A phenylalanine near the C terminus is the lone aromatic residue in the site considered here, on a DUF3830 family protein from Pseudomonadota. Leucines and aspartates supply much of the surrounding surface.

Target sequence: MTVTKKERDLLAAYAAVWPQPISRGTDASTLTLTLEIHGFTPFCVRLLDGVAPTITLALLARLPFEGHLIHSAWSGSGVRALEPMDLADVIGHENSTFFPVPGDLCYTVGHAEFTLFYGDASPAMASGRVRESVFGVIEDDLLSFQQACMLTRLSGLRAFKLRFD

Starting design, a 78-residue minibinder: MSRRERREAREIRRRAEAIADEIYRLTGGSRDPQARAAARLQRKINEMVEESPDNRRARKYLEALEFGLRLIRERLAA

In silico complex, binder last:
């Protein structure tokens, strides 16, 4: 036994105060996307279509989506597409969180933004904190993904393409 | 495009249309975001089989549309 009852109670109290990310669902389909970031081997993105079904359908209709990743100014370890990813008719949040984790690919409902998170992050815009709808995750090659994202801060914008093979 | 490939393309188009129509029927129709997204995806599948002799890519998108319908049915059965 490594965790006391008192410690478990504290963890529960902490969870009640700070919203947790919605579970990334174990019943998602086997659907994957490919994320190409210039200079890196393509990344496999596992779709979370069981918990973000409207975003997933709209996204598949919109793909391929390509443009340039830039580092976010206010969100910590986050990057975003410079170009809007307009997912027509998506008006509600799905699988949303204020606290995305490394590997999360997100859609910012209401702002048409494709955002990616590679470390400690608290998504924000000039207007304040924003909620992210997590539609996909990168689990393999996470270190390389983090390096690709970091380079947007260190060496500037970087071309990308999101596609469904 | 071979005769077999043309037959497959017609089958893909018919199936994609049937799925989009079923999603439309099971949801709020033209006012429902999922129904509209499914209709856009169905049109994309049609374009894909018109542009290319290779139906393999279109069938992969059809599988995604089929999964979307299954999710809707599961939600409604709950």
């Amino acid at each position: 036994m490594t965790v006391t009852k008192k410690e478990r109670d504290l963890l529960a109290a902490y969870a009640a105060v700070w919203p947790q990310p919605i579970s990334r669902g174990t019943d998602a389909s086997t659907l994957t996307l490919t994320l190409e970031i210039h200079g890196f081997t393509p990344f496999c993105v596992r779709l979370l279509d069981g918990v973000a079904p409207t975003i997933t359908l709209a996204l598949l209709a919109r793909l391929p989506f390509e443009g340039h990743l830039i580092h976010s100014a206010w969100s910590g370890s986050g990057v975003r597409a410079l170009e809007p990813m307009d997912l027509a008719d998506v008006i509600g949040h799905e699988n949303s969180t204020f606290f995305p984790v490394p590997g999360d690919l997100c859609y910012t409902v209401g702002h048409a933004e494709f955002t990616l998170f590679y470390g400690d992050a608290s998504p924000a815009m000039a207007s304040g904190r924003v909620r992210e709808s997590v539609f996909g995750v990168i689990e393999d090659d996470l270190l390389s993904f983090q390096q690709a994202c970091m380079l947007t801060r260190l060496s500037g914008l970087r071309a990308f393409k999101l596609r469904f093979d | 495009m071979s005769r077999r490939e043309r037959r497959e393309a017609r089958e893909i188009r018919r199936r994609a249309e049937a799925i989009a129509d079923e999603i439309y029927r099971l949801t709020g129709g033209s006012r429902d975001p999922q129904a509209r997204a499914a209709a856009r995806l169905q049109r994309k599948i049609n374009e894909m089989v018109e542009e290319s002799p290779d139906n393999r890519r279109a069938r992969k998108y059809l599988e995604a549309l089929e999964f979307g319908l299954r999710l809707i049915r599961e939600r409604l059965a709950a």

The binder meets the site with its second and third helices. All structures and effects on binding described here come from computational prediction, and none from experiment. Each round makes a replacement in the current lead, the best binder up to that point.

## Round 1: A64V

A64V enlarges an alanine on binder helix 3 that rests against target L31 and F164. Computed binding is essentially unchanged, and the starting design remains the current lead. Valine keeps these contacts and also reaches target L60, so it appears to fit without adding much.

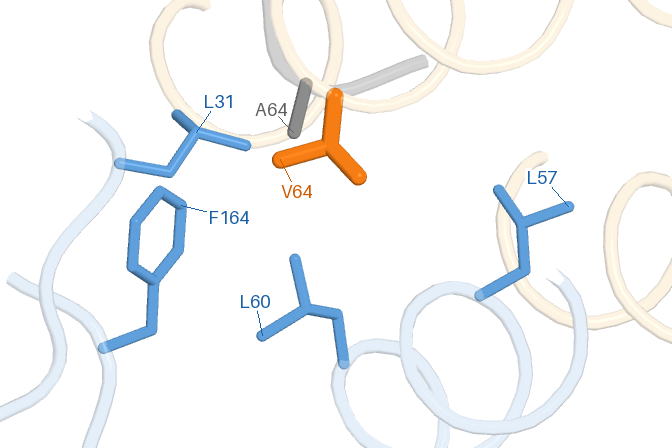
A64V beside target L31, L57, L60 and F164, with the old side chain in gray, the new one in orange and target residues in blue. Each close-up shows one of several predicted models, with close polar atoms joined by dashes; some don't hold up in repeat predictions, and the text doesn't count them.

## Round 2: A64I

A64I places isoleucine at the same spot, facing target L31 and F164. Predicted affinity decreases, and alanine stays. The variant cannot be placed reliably on the target; one carbon beyond valine may exceed the available room.

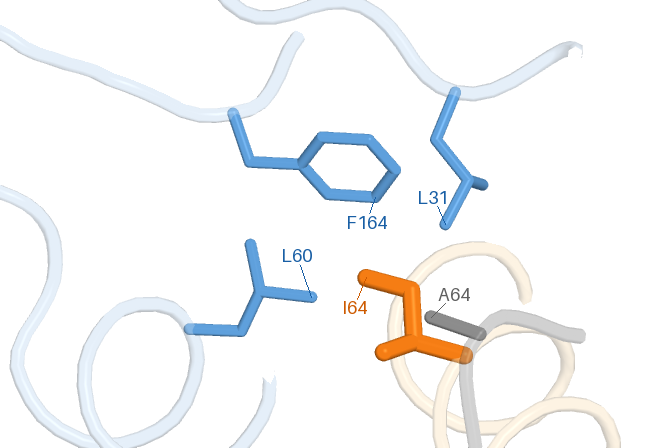
A64I with target L31, L60 and F164.

## Round 3: A64L

A64L tries leucine, which branches farther from the backbone, against target L31 and F164. Computed binding goes down, again without a dependable bound structure. Since valine is tolerated and both larger residues are rejected, size is a likelier limit than branching.

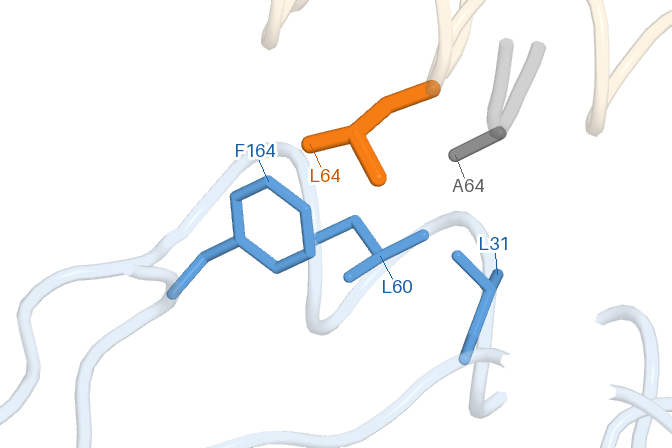
A64L with target L31, L60 and F164.

## Round 4: L41F

On binder helix 2, L41F exchanges the leucine touching target L60 and A61 for an aromatic residue. The result is a large decrease in predicted affinity, so leucine is retained. The binding mode becomes uncertain, perhaps because a broad, rigid ring fits poorly between the binder and target helices.

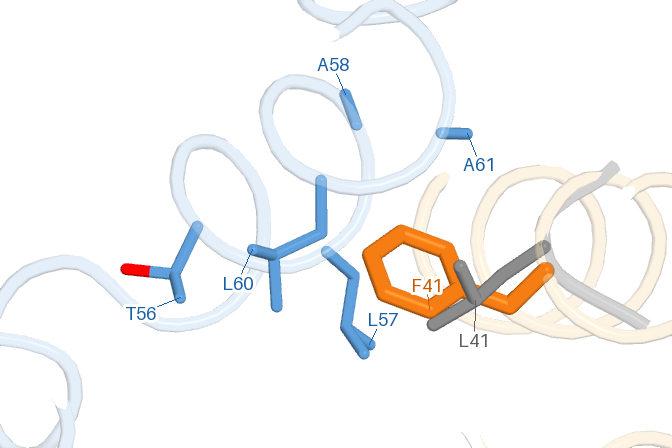
L41F laid onto the earlier design's pose, with target T56, L57, A58, L60 and A61.

## Round 5: P33H

P33H replaces a proline at the start of helix 2 that only grazes target T54, D89 and I91. Computed binding goes down and the replacement is dropped. No clear bound arrangement emerges. Such light contacts explain little, but proline's constrained backbone may help define where the helix begins.

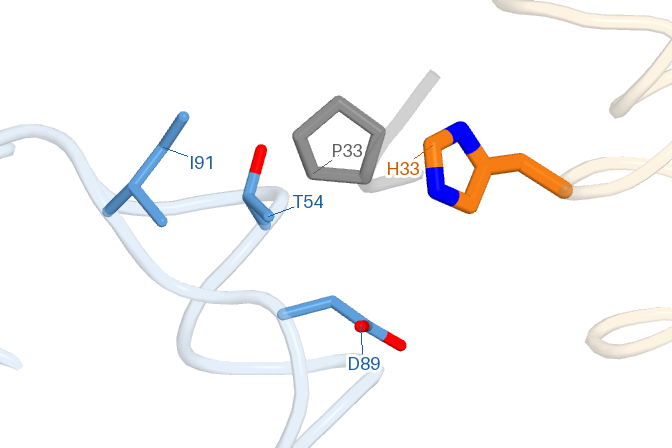
P33H laid onto the earlier design's pose, with target T54, D89 and I91.

## Round 6: L71Q

Binder L71, on helix 3, lies against target loop residues D49 and G50, and L71Q makes it polar. Predicted affinity increases, making this variant the current lead. Glutamine contacts only G50 in this structure. An amide probably suits the neighborhood of a charged aspartate better than a hydrocarbon does.

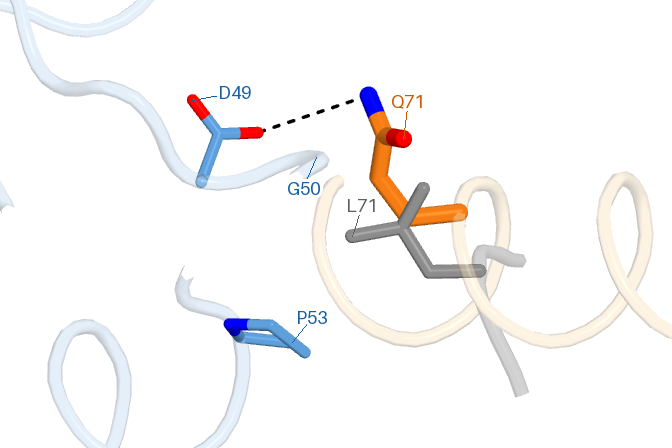
L71Q with target D49, G50 and P53.

## Round 7: P33L

P33L puts leucine in place of the proline, which in the current lead rests on target I91. Computed binding goes down sharply, and proline is kept. The complex is poorly defined. With both polar and nonpolar substitutes disfavored, proline's compact shape or backbone geometry seems to matter.

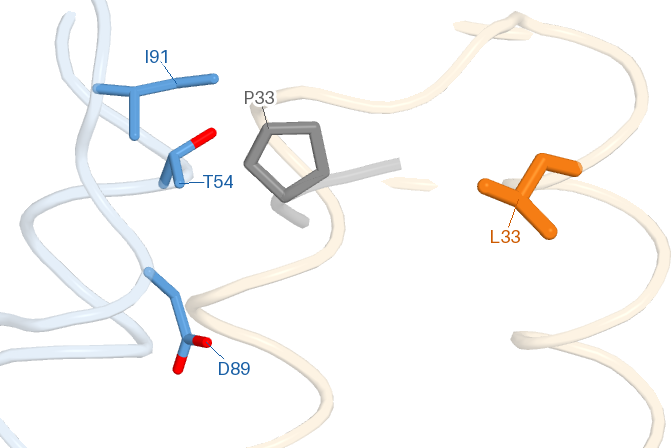
P33L laid onto the earlier design's pose, with target T54, D89 and I91.

## Round 8: A39R

A39R introduces arginine at a helix 2 position that has no consistent contact with the target. A large increase in predicted affinity follows, and A39R/L71Q becomes the current lead. Arginine makes no lasting contact either, so the interface does not explain the gain. It might stabilize the binder's helix or complement the target's overall negative charge.

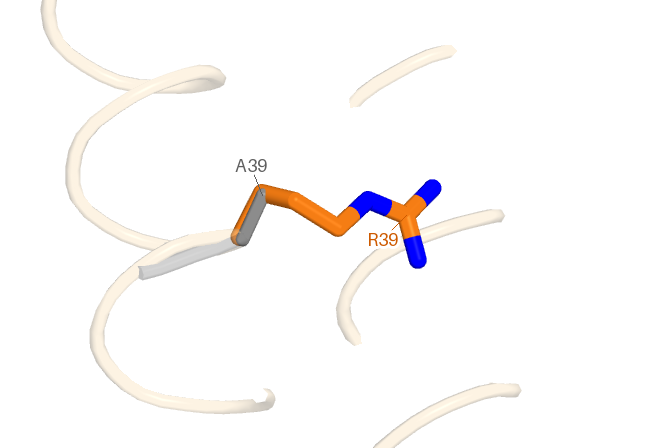
A39R, with no target residue close enough to be drawn.

## Round 9: K44F

Binder K44, on helix 2, hydrogen bonds to the backbone of target L60 and L63 and leans on A61. With K44F, computed binding goes down steeply, so lysine stays. The variant has no trustworthy placement. Lysine's amino group suits the carbonyls exposed at the end of a target helix, and a phenyl ring's inability to make those bonds probably accounts for the loss.

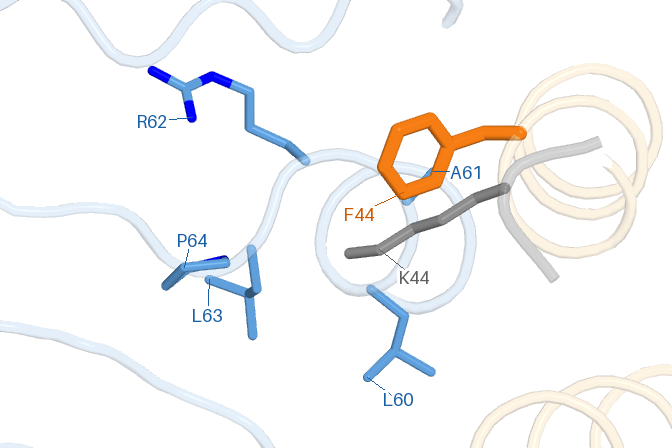
K44F laid onto the earlier design's pose, with target L60, A61, R62, L63 and P64.

## Round 10: M48Y

M48Y alters a helix 2 methionine that does not regularly touch the target. Predicted affinity decreases greatly, and the current lead stands. Tyrosine brushes target L63 and P64, while binder P33 shifts from target I91 to D89. That distant change hints that the ring nudges the whole helix out of position.

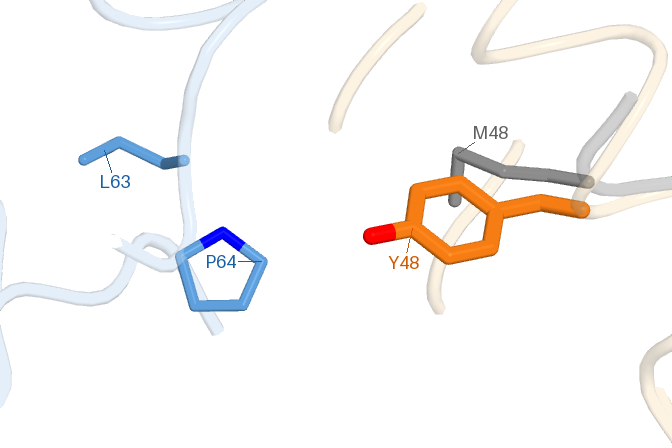
M48Y with target L63 and P64.

## Round 11: Y61I

Y61I removes the helix 3 tyrosine that sits against target L60 and F164 in the current lead. Computed binding goes down by a wide margin, and tyrosine is retained. No reliable complex is obtained. The shorter isoleucine presumably cannot reproduce the ring's reach or its aromatic contact with F164.

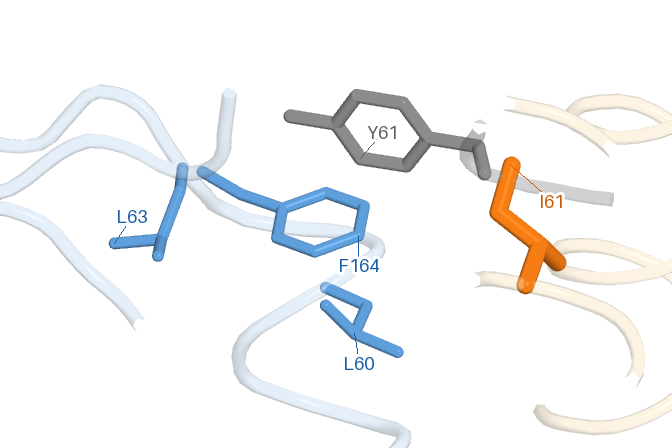
Y61I with target L60, L63 and F164.

## Round 12: G68M

G68M adds a side chain to helix 3 where glycine makes no persistent target contact. Computed binding goes up, and the current lead is now A39R/G68M/L71Q. Methionine touches target L31, D49, P53, T56 and L57, and binder A38 also comes to rest on L57. The flexible side chain likely fills a largely nonpolar hollow, and replacing glycine may also steady the helix.

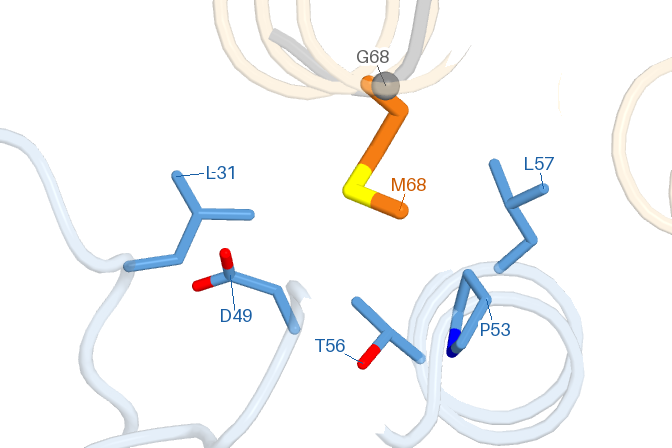
G68M with target L31, D49, P53, T56 and L57.

## Round 13: Q71N

Q71N shortens the glutamine, which now hydrogen bonds to target D49. Predicted affinity holds about level, so glutamine is carried forward. Asparagine also bonds to D49, suggesting that the amide matters more than its exact reach.

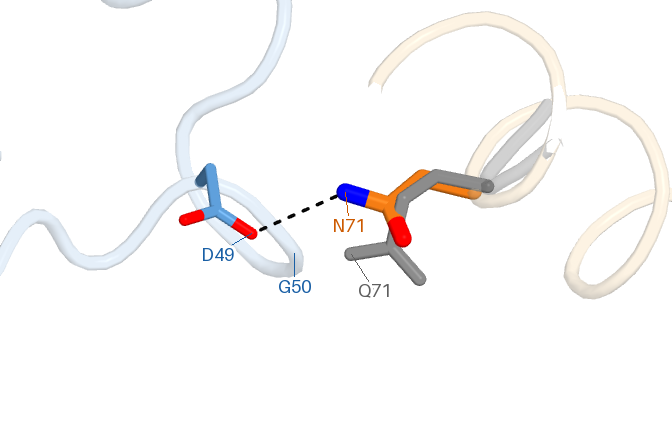
Q71N with target D49 and G50.

## Round 14: R57L

R57L removes the charge from a helix 3 arginine that forms a salt bridge with target D165. There is little change in computed binding, and arginine remains. Leucine lies against D165 instead. The salt bridge may contribute little because water competes for it at the target's terminus.

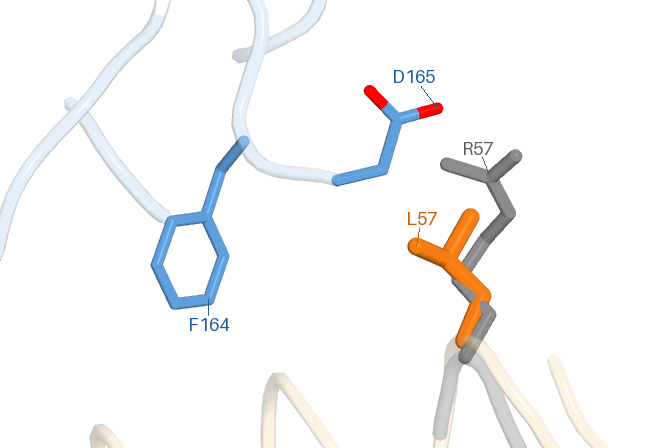
R57L with target F164 and D165.

## Round 15: A37M

A37M lengthens a helix 2 alanine nestled against target L57, A58 and D89. Predicted affinity decreases strongly, and the replacement is rejected. Methionine keeps the same partners, but binder P33 loses target I91 and binder A38 loses L57. Meanwhile, binder Q34 reaches L57 and binder K60 hydrogen bonds to the backbone of target D165. The added bulk seems to force a less favorable seating of the binder.

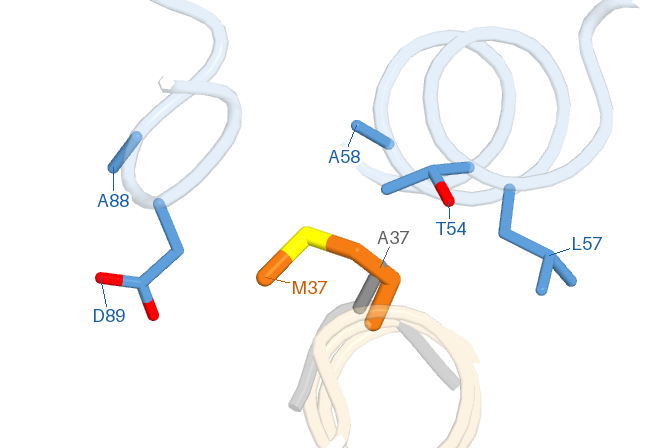
A37M with target T54, L57, A58, A88 and D89.

## Round 16: Q34K

Q34K brings a positive charge to the helix 2 position touching target P53 and T54. Computed binding stays about the same, leaving the current lead in place. Lysine preserves these contacts, which probably require only the aliphatic stem common to both side chains.

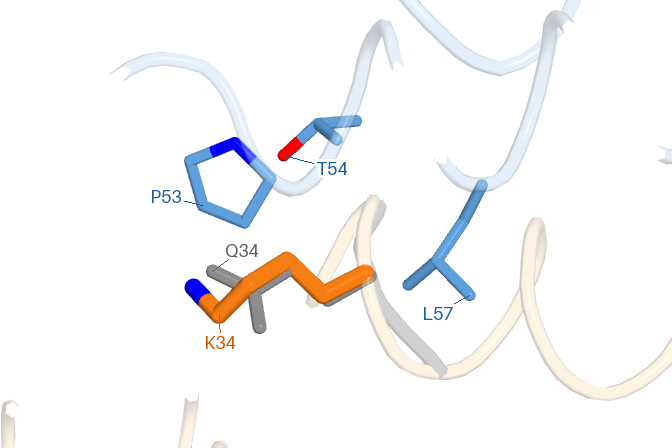
Q34K with target P53, T54 and L57.

## What the predictions favor

The best design overall is A39R/G68M/L71Q, with predicted affinity far above that of the start and a confidently modelled interface.

Final sequence: MSRRERREAREIRRRAEAIADEIYRLTGGSRDPQARAARRLQRKINEMVEESPDNRRARKYLEALEFMLRQIRERLAA

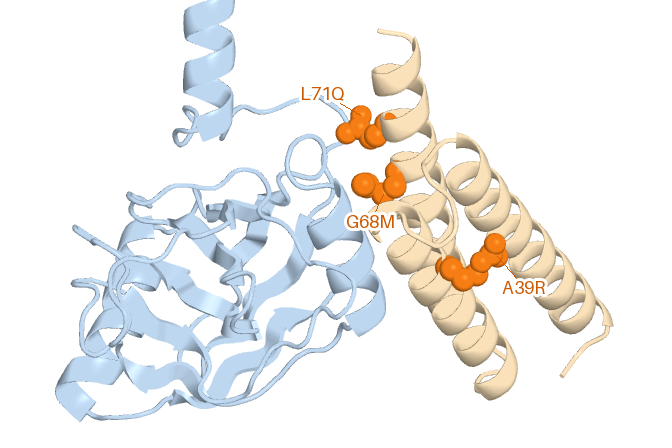
The whole final complex, with the target in pale blue, the binder in pale orange and side chains that differ from the start as orange spheres.

The predictions favor a closely fitted nonpolar center. Binder L41 meets target L60 and A61, aromatic Y61 meets target L60 and F164, and flexible M68 extends among target L31, P53 and L57. Small residues suit the tight spots: alanine at binder position 37, and alanine or valine at 64.

Around this center, the predictions favor lysine at 44 to bond with the target backbone, an amide at 71 beside target D49, and proline at 33. Arginine at 39 is strongly favored despite lacking a steady contact. Binder R36 and R40 form salt bridges with target D89, and binder F67 covers target S29, L31 and D49, but these positions are untested. Positions 34 and 57 tolerate the replacements tried.

The changes to avoid, by these predictions, are bulky residues at 37 or 64, aromatic rings at 41, 44 or 48, and loss of binder P33 or the ring of Y61.